# Nanobody replacements against a zinc ribbon protein

The target is a C4-type zinc ribbon domain-containing protein from Gemmatimonadota.

Target sequence: MHPQLALLLELQDLRTQYRELETEPRAEEVEEEHFNIDISQAKEDLAEKIADLEEALEPPVRRRYRRVAKSMNRVVAPVINGVCYGCFVSIPTAAARDQDPNEELQSCENCGRFIYILR

Starting nanobody, numbered sequentially along its chain: QVKLQQSGGGLVQPGGSLRLSCAASESISDVLSIGWYRQAPGNQRELVATIIASVVIIYADSVKGRFTISRDNAKNTVYLQMNNLEPGDTAVYYCNLKEWRVGGKRPQYWGQGTQVTVSS

Co-folded model of the target and the binder:
């Protein structure tokens, strides 16, 4: 797997965790007085980890990541049987003879997301 | 506050192998990165290999397939196994640890350096 793709997958996981903390319902409203600092701290810790991993991206990859992240919640989409599961459009992917297709960093030609190719 | 104690290194012939070690005074299980840099005389310090977020391994192109980074979290130690050494690998090797950012600050620590010399 391309190291930049591995970083992007980790970034996507952290961004999902951050969004889940923003949408936690009712229980947070009732108990917020007892652990409000803990929830705020968890969100801040995630935001700082996201920023650290963004800086670990190579500059061209980081520029594309920022463009995708502005308009889309998921920055990496799986491709299954030639279909991008970010936009659900069939796309061409490079066929590697003896190589893992994820050894190259690729993007969906339709939606612009980075892609993780599954078999 | 984190101390990095390096060991290993030395003089080796081309084609030889060495293993570098770096022991941290604190846990390395939840850090931004831990890895190895090198600096030859007259050059800038360059990345050799690093482990990011405990899961992503990056190698410099010049060492891919020859060097292997690994770690032992129980011993707070990171290793660099260097195989098929070439004269161009001659440098001072430095262990580096970066903690996750906290309050906009990212603590970074360096080992004392270890000389590796590849000479016929």
């Amino acid at each position: 797997m391309h190291p930049q793709l591995a970083l992007l997958l980790e970034l996507q996981d952290l961004r999902t965790q951050y969004r889940e903390l923003e949408t936690e319902p009712r229980a947070e409203e009732v108990e917020e007085e007892h652990f409000n600092i803990d929830i705020s701290q968890a969100k801040e810790d995630l935001a700082e980890k996201i920023a650290d991993l963004e800086e670990a991206l190579e500059p061209p990859v980081r520029r594309r990541y920022r463009r995708v992240a502005k308009s889309m919640n998921r920055v990496v989409a799986p491709v299954i049987n030639g279909v991008c599961y970010g936009c659900f459009v069939s796309i061409p992917t490079a066929a590697a003879r003896d190589q893992d297709p994820n050894e190259e960093l690729q993007s969906c030609e339709n939606c612009g997301r980075f892609i993780y190719i599954l078999r | 506050q984190v101390k990095l104690q390096q060991s290993g290194g030395g003089l080796v012939q081309p084609g030889g192998s060495l293993r570098l070690s770096c022991a941290a005074s604190e846990s390395i299980s939840d850090v931004l990165s831990i890895g190895w840099y090198r600096q030859a005389p007259g050059n800038q310090r360059e990345l050799v290999a690093t482990i990011i977020a405990s899961v992503v391994i990056i190698y410099a192109d010049s060492v891919k397939g020859r060097f292997t980074i690994s770690r032992d979290n129980a011993k707070n130690t990171v290793y660099l196994q260097m195989n098929n050494l070439e004269p161009g690998d001659t440098a001072v090797y430095y262990c580096n640890l970066k903690e996750w950012r906290v309050g906009g600050k990212r603590p970074q620590y360096w080992g004392q350096g270890t000389q590796v010399t590849v000479s016929s």

Every structure and outcome here comes from a structure prediction model and its scoring of the interface, with nothing measured in a lab.

## V55L and R101Y

The starting design is our baseline. Its Val55 grazes target Glu10, while its Arg101 lies against target Glu48, makes a backbone hydrogen bond to Asp52, and forms salt bridges with Asp52 and Glu55. What happens with leucine at 55 and tyrosine at 101?

Prediction: The variant is expected to be a far weaker binder, with no reliable placement on the target. Losing a positive charge among acidic residues is a likely cause, though the two replacements cannot be separated.

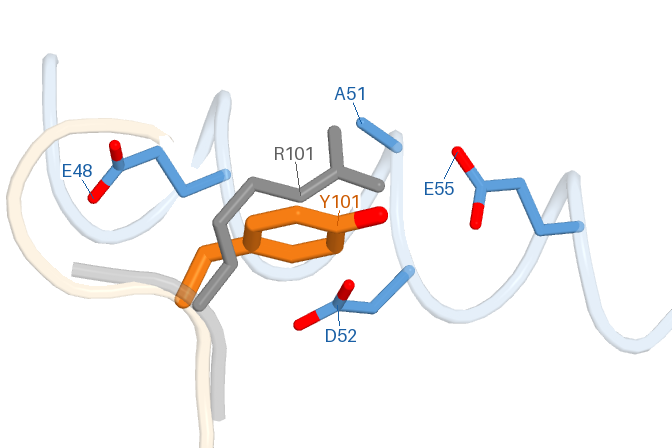
R101Y beside target Glu48, Asp52 and Glu55, with the old side chain gray, the new one orange and the target's residues blue. Only one of the repeated predictions is pictured each time, with dashes for its possible hydrogen bonds; the discussion ignores those that don't recur across predictions.

## I52K

Binder Ile52, in CDR2, rests against target Leu7. How does lysine fare there?

Prediction: It is predicted to bind far worse, and no dependable pose emerges. Although the site is largely acidic, this spot is nonpolar, and burying a charge against leucine is probably costly.

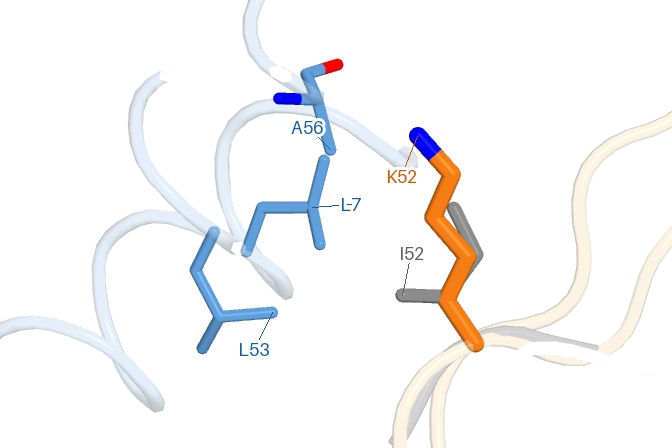
I52K overlaid on the baseline pose, near target Leu7, Leu53 and Ala56.

## W100F

In the binder's CDR3, Trp100 lies across target Lys49, Asp52 and Leu53. What follows from exchanging it for another aromatic residue, phenylalanine?

Prediction: The variant is far inferior by the score, and its position on the target is uncertain. The smaller ring probably cannot cover the stretch of helix that tryptophan spans.

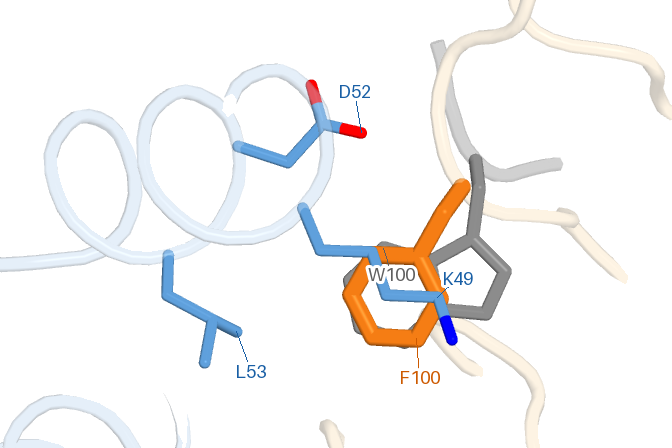
W100F with target Lys49, Asp52 and Leu53.

## G103E

Binder Gly103 hydrogen bonds through its backbone to target Glu48. What does adding a glutamate side chain do?

Prediction: The replacement is predicted to be harmful. There is no trustworthy pose to inspect, but repulsion between the new carboxylate and target Glu48 is a reasonable inference.

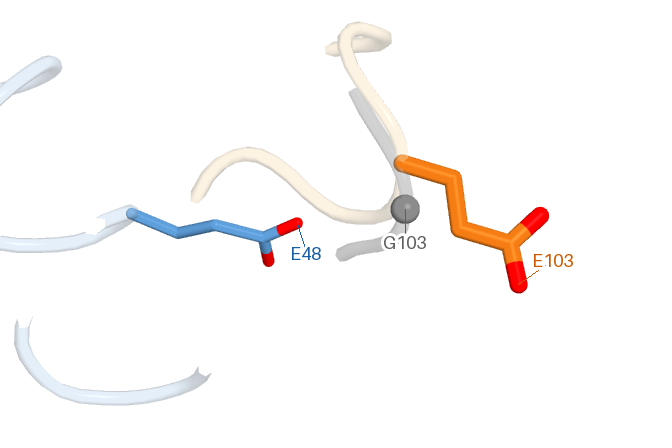
G103E next to target Glu48.

## L32F and R101F

Binder Leu32, in CDR1, leans on target Asp52, one of the two acids paired with binder Arg101. What if both binder residues become phenylalanine?

Prediction: Binding is predicted to be far worse, without a well-defined complex. Phenylalanine cannot form salt bridges at 101 and may crowd position 32, so either change could be responsible.

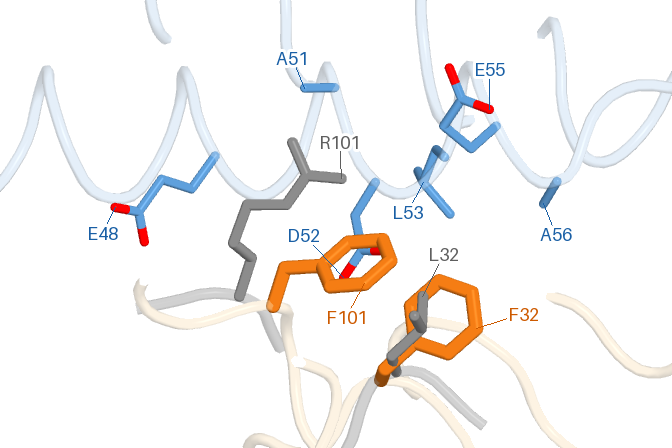
L32F and R101F among target Glu48, Asp52, Leu53 and Glu55.

## V55K and W100A

Binder Val55 only brushes target Glu10, whereas binder Trp100 covers target Lys49, Asp52 and Leu53. How do lysine at 55 and alanine at 100 compare with the baseline?

Prediction: A much weaker binder is expected, and it has no settled pose. Since even phenylalanine fares poorly at 100, removing the ring could explain this, leaving the effect of Lys55 unknown.

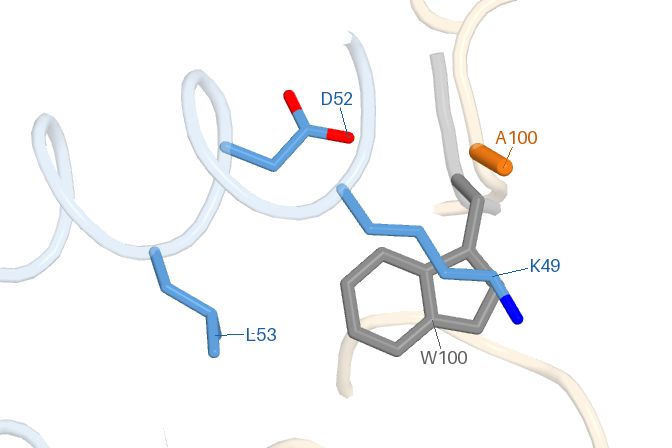
W100A overlaid on the baseline pose, with target Lys49, Asp52 and Leu53.

## D30G and L32P

In the binder's CDR1, Asp30 forms a salt bridge with target Lys49, and Leu32 touches target Asp52. What do glycine at 30 and proline at 32 bring?

Prediction: Together they are predicted to be very harmful, leaving the docking unresolved. Glycine gives up the charge and adds flexibility, while proline restricts the backbone, so the loop may lose its shape as well as its salt bridge.

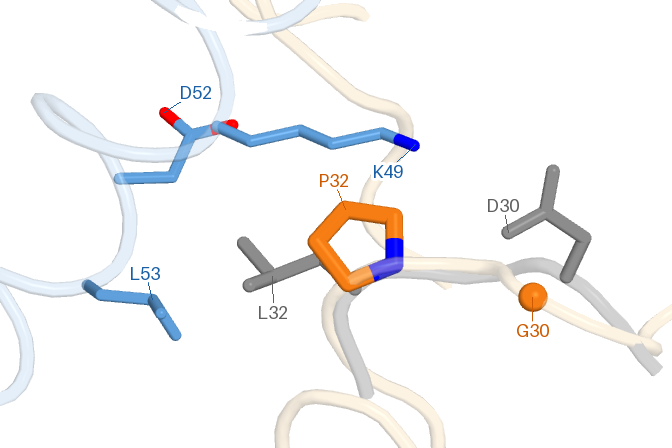
D30G and L32P near target Lys49, Asp52 and Leu53.

## I52F and R101K

Binder Ile52 meets target Leu7, and binder Arg101 bridges target Asp52 and Glu55. Phenylalanine keeps the first position nonpolar and lysine keeps the second positive. Where does this variant stand?

Prediction: By the score it is far inferior, and no convincing arrangement appears. Shape may matter as well as chemical class at one or both positions.

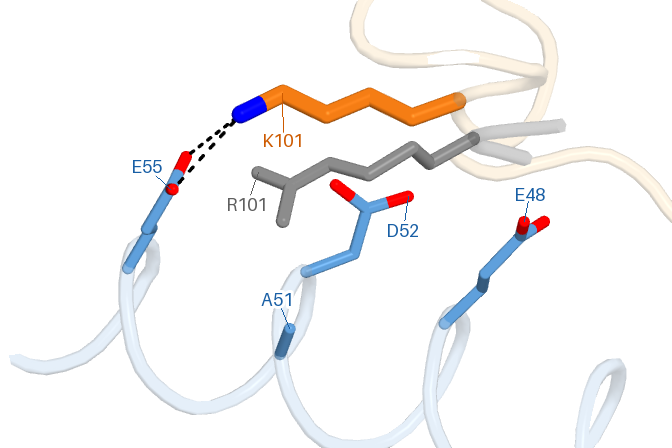
R101K with target Glu48, Ala51, Asp52 and Glu55.

## R106K

Binder Arg106 also forms salt bridges with target Asp52 and Glu55. What happens when it alone becomes lysine?

Prediction: The variant is predicted to bind worse and cannot be placed with confidence. Charge is unchanged, which suggests that arginine's broad guanidinium group engages two carboxylates better than lysine's single amine does.

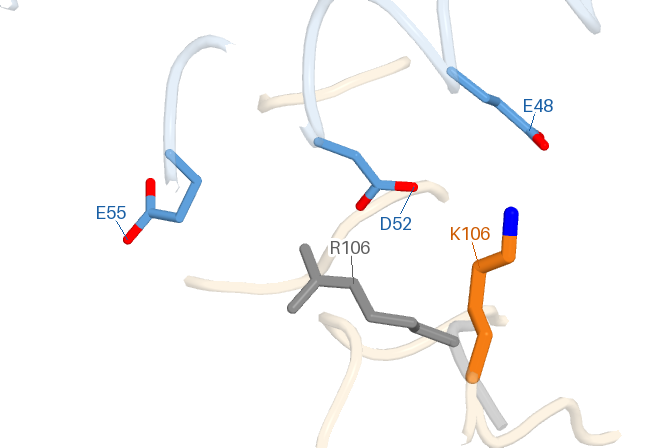
R106K beside target Glu48, Asp52 and Glu55.

## R101M

Binder Arg101 runs along target Glu48 and pairs with Asp52 and Glu55. How does methionine, also long and flexible but uncharged, perform?

Prediction: It is expected to give a weaker binder, with an uncertain pose. This replacement isolates position 101 and suggests that a long chain cannot make up for the missing charged tip. The starting design remains the baseline.

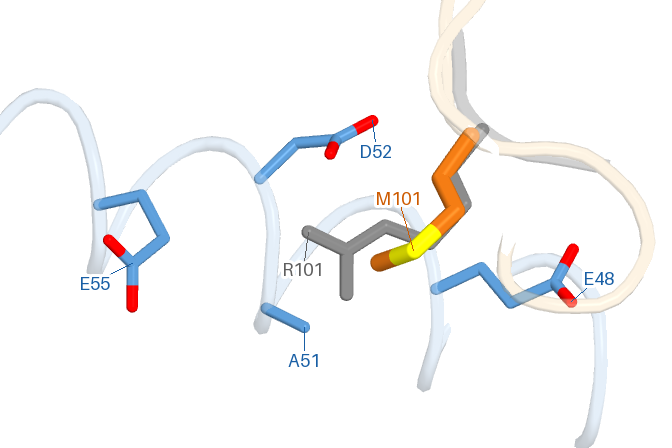
R101M near target Glu48, Ala51, Asp52 and Glu55.

## E99R and G103R

Binder Glu99 has no consistent contact with the target, and binder Gly103 has its backbone hydrogen bond to target Glu48. What if both become arginine?

Prediction: The pair is predicted to be helpful, and both replacements enter the baseline. Binder Arg99 just reaches target Asp52, and binder Arg103 keeps the backbone bond to target Glu48, although binder Gly104 loses its own bond to that residue. With no new salt bridge, the gain may reflect general attraction between a more positive loop and an acidic helix. Neither replacement can be credited alone.

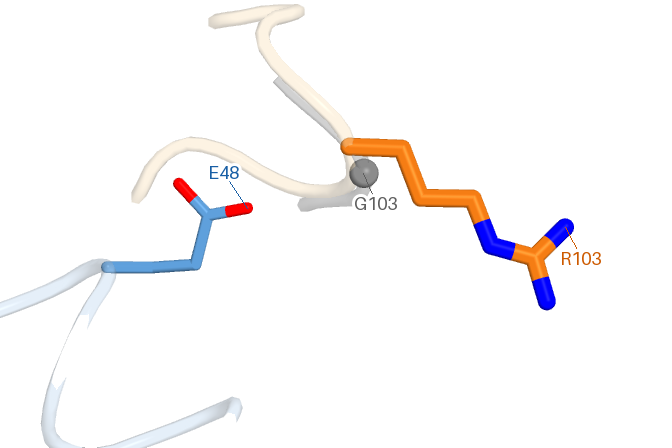
G103R next to target Glu48.

## D30E and R101E

Binder Asp30 pairs with target Lys49. In the new baseline, binder Arg101 lies against target Glu48 and Ala51 and holds Asp52 by a salt bridge and a backbone hydrogen bond. What does glutamate at both binder positions do?

Prediction: The variant is predicted to bind far worse, with no credible pose. Reversing the charge at 101 probably turns attraction into repulsion, though the longer acid at 30 may contribute.

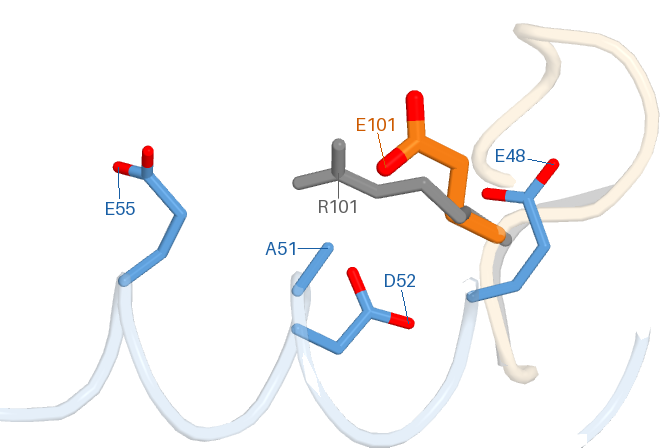
R101E overlaid on the baseline pose, with target Glu48, Ala51, Asp52 and Glu55.

## V56A

Binder Val56 sits on a nonpolar patch formed by target Pro3, Ala6 and Leu7. What comes of shortening it to alanine?

Prediction: This variant is expected to be a stronger binder and becomes the baseline. Binder Ala56 still touches target Pro3 and Leu7 but no longer Ala6, and binder Val55 now settles against target Glu10. The smaller side chain may let CDR2 fit more closely to the helix.

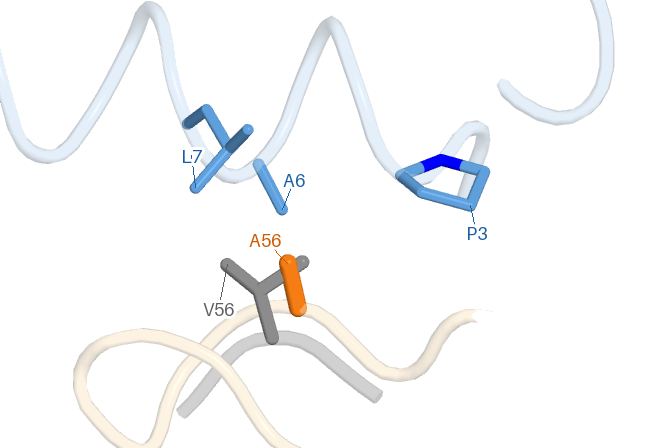
V56A with target Pro3, Ala6 and Leu7.

## L32I and R103G

Binder Leu32 contacts target Asp52, and binder Arg103 makes a backbone hydrogen bond to target Glu48. What results from isoleucine at 32 and a return to glycine at 103?

Prediction: The combination is far inferior by the score and lacks a reliable pose. Isoleucine branches closer to the backbone and may fit poorly, while glycine removes a positive charge. Their separate costs are unknown.

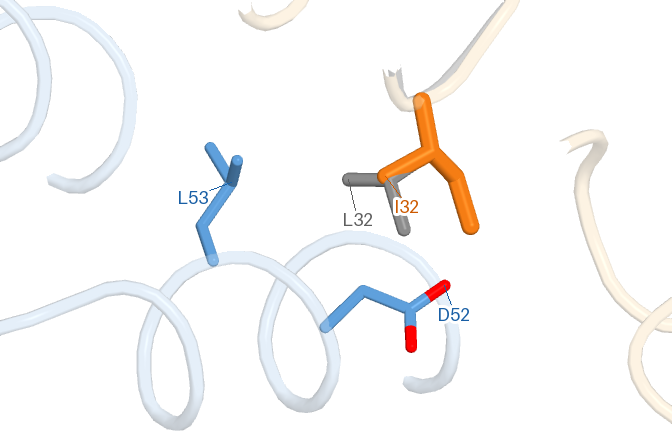
L32I overlaid on the baseline pose, beside target Asp52 and Leu53.

## V55Q

Binder Val55 rests on target Glu10. How does glutamine, with its polar amide, fare in that place?

Prediction: It is predicted to bind worse. Binder Gln55 makes a backbone hydrogen bond to target Glu10, and binder Ser54 gains hydrogen bonds to the same acid, but binder Ala56 loses touch with target Pro3. The new bonds, which compete with water, may not repay the lost nonpolar packing.

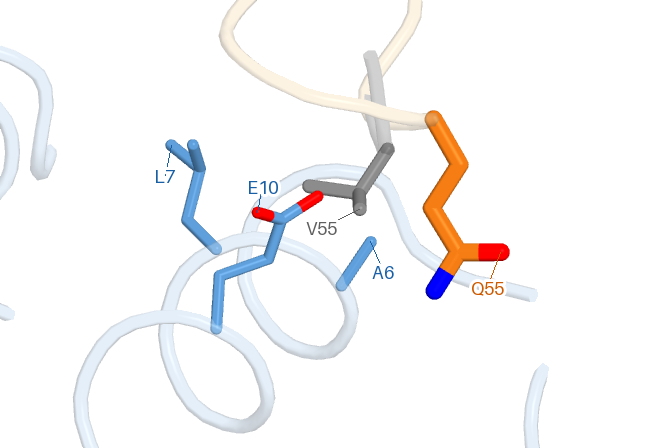
V55Q near target Ala6, Leu7 and Glu10.

## A56V and R106P

Binder Ala56 touches target Pro3 and Leu7, while binder Arg106 bridges target Asp52 and Glu55. What if valine returns at 56 and proline takes 106?

Prediction: A far weaker binder is expected, with no clear placement. Valine undoes an earlier gain, and proline probably adds to the cost by removing the salt bridges and constraining CDR3.

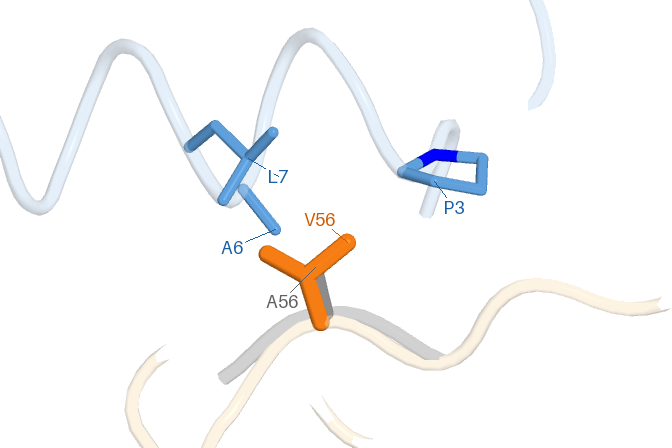
A56V overlaid on the baseline pose, with target Pro3, Ala6 and Leu7.

## A53P and G104W

Binder Ala53 skims target Glu10 and Leu53, and binder Gly104 lightly touches target Glu48. What do proline at 53 and tryptophan at 104 do?

Prediction: They are predicted to be very harmful together. The nanobody adopts a different pose, in which neither new residue keeps a steady target contact. Small residues may be needed for loop shape even where they make little contact.

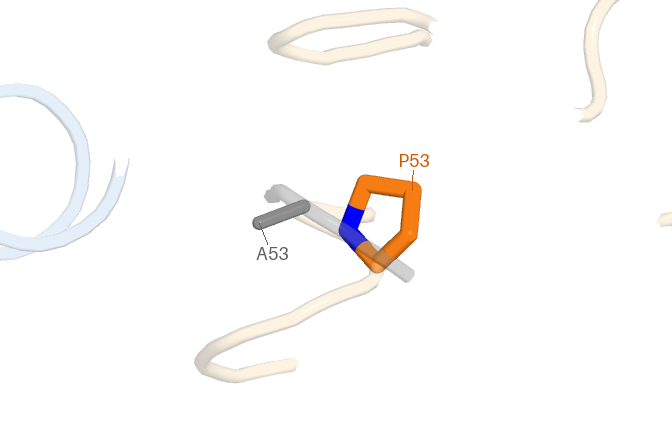
A53P in an overlay of the two binders, with no target residue near enough to draw.

## R103Q and R106Y

Binder Arg103 has its backbone bond to target Glu48, and binder Arg106 pairs with target Asp52 and Glu55. How do glutamine at 103 and tyrosine at 106 compare?

Prediction: By the score, the variant is far inferior. Binder Gln103 retains the backbone bond, while binder Tyr106 lies on target Asp52 and hydrogen bonds to Glu55. The partners are the same, so the loss of positive charge at one or both positions is the likely reason.

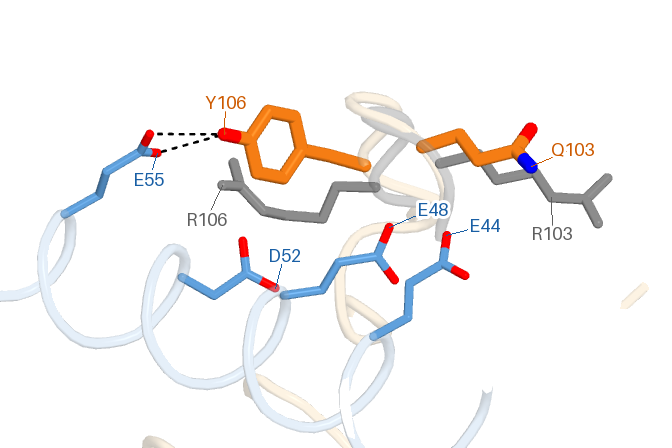
R103Q and R106Y among target Glu44, Glu48, Asp52 and Glu55.

## D30Y

Binder Asp30 still forms its salt bridge with target Lys49. What happens when tyrosine replaces it?

Prediction: The variant is predicted to bind far worse. The nanobody docks differently, with its Tyr30 against target Gln17 and hydrogen bonded to target Glu20. The original salt bridge may help set the binder's orientation, or the ring may be too bulky for the original pose.

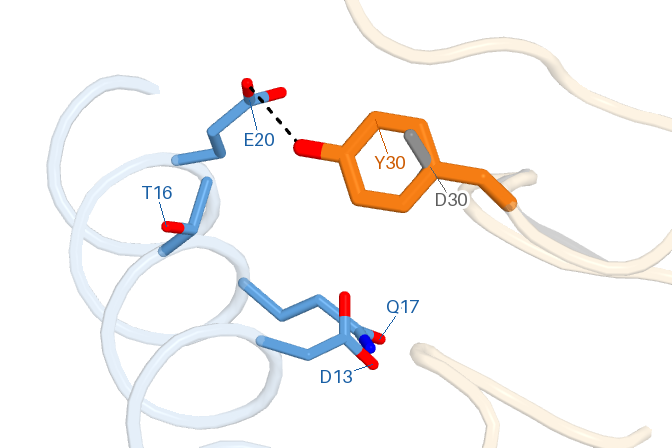
D30Y in an overlay of the two binders, near target Asp13, Thr16, Gln17 and Glu20.

## E99R, G103R and V56A together

The best design overall carries these three replacements. It is predicted to bind far better than the starting nanobody, although confidence in its modelled interface is only moderate.

Final sequence: QVKLQQSGGGLVQPGGSLRLSCAASESISDVLSIGWYRQAPGNQRELVATIIASVAIIYADSVKGRFTISRDNAKNTVYLQMNNLEPGDTAVYYCNLKRWRVRGKRPQYWGQGTQVTVSS

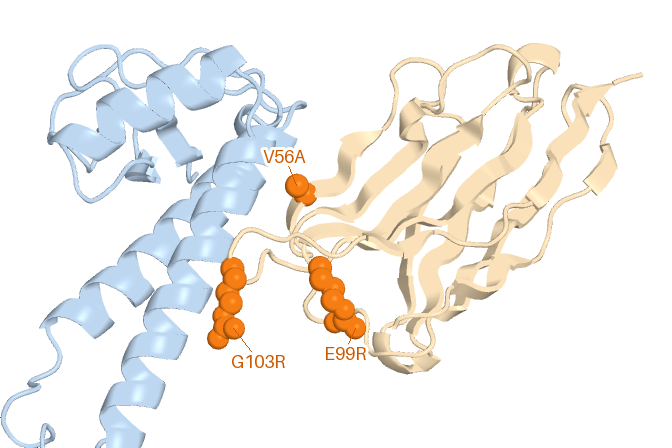
The whole final complex, with the target pale blue, the binder pale orange and the side chains that differ from the start as orange spheres.

## What does this target want from a binder?

The predictions favor a positive CDR3 facing the target's acidic Glu48, Asp52 and Glu55. Binder Arg101 and Arg106 supply the salt bridges, and at 106 even lysine falls short. Arginines at binder positions 99 and 103 are favored as a pair, probably for their charge.

Around these, the predictions favor the binder's large Trp100 ring across target Lys49, Asp52 and Leu53, and its acidic Asp30 opposite target Lys49. Binder Leu32 stays against target Asp52, though it is never varied alone. In CDR2, nonpolar Ile52 and small Ala56 suit the target's Pro3 and Leu7 patch, with binder Val55 resting on target Glu10.

They disfavor adding acids to the binder's CDR3 or removing its interface arginines, shrinking Trp100, and placing lysine at 52, glutamine at 55 or tyrosine at 30. Every variant with a new loop proline also fares poorly, though each carries a second replacement. New hydrogen bonds alone do not ensure better predicted binding, and matching charge and fit appears to matter more.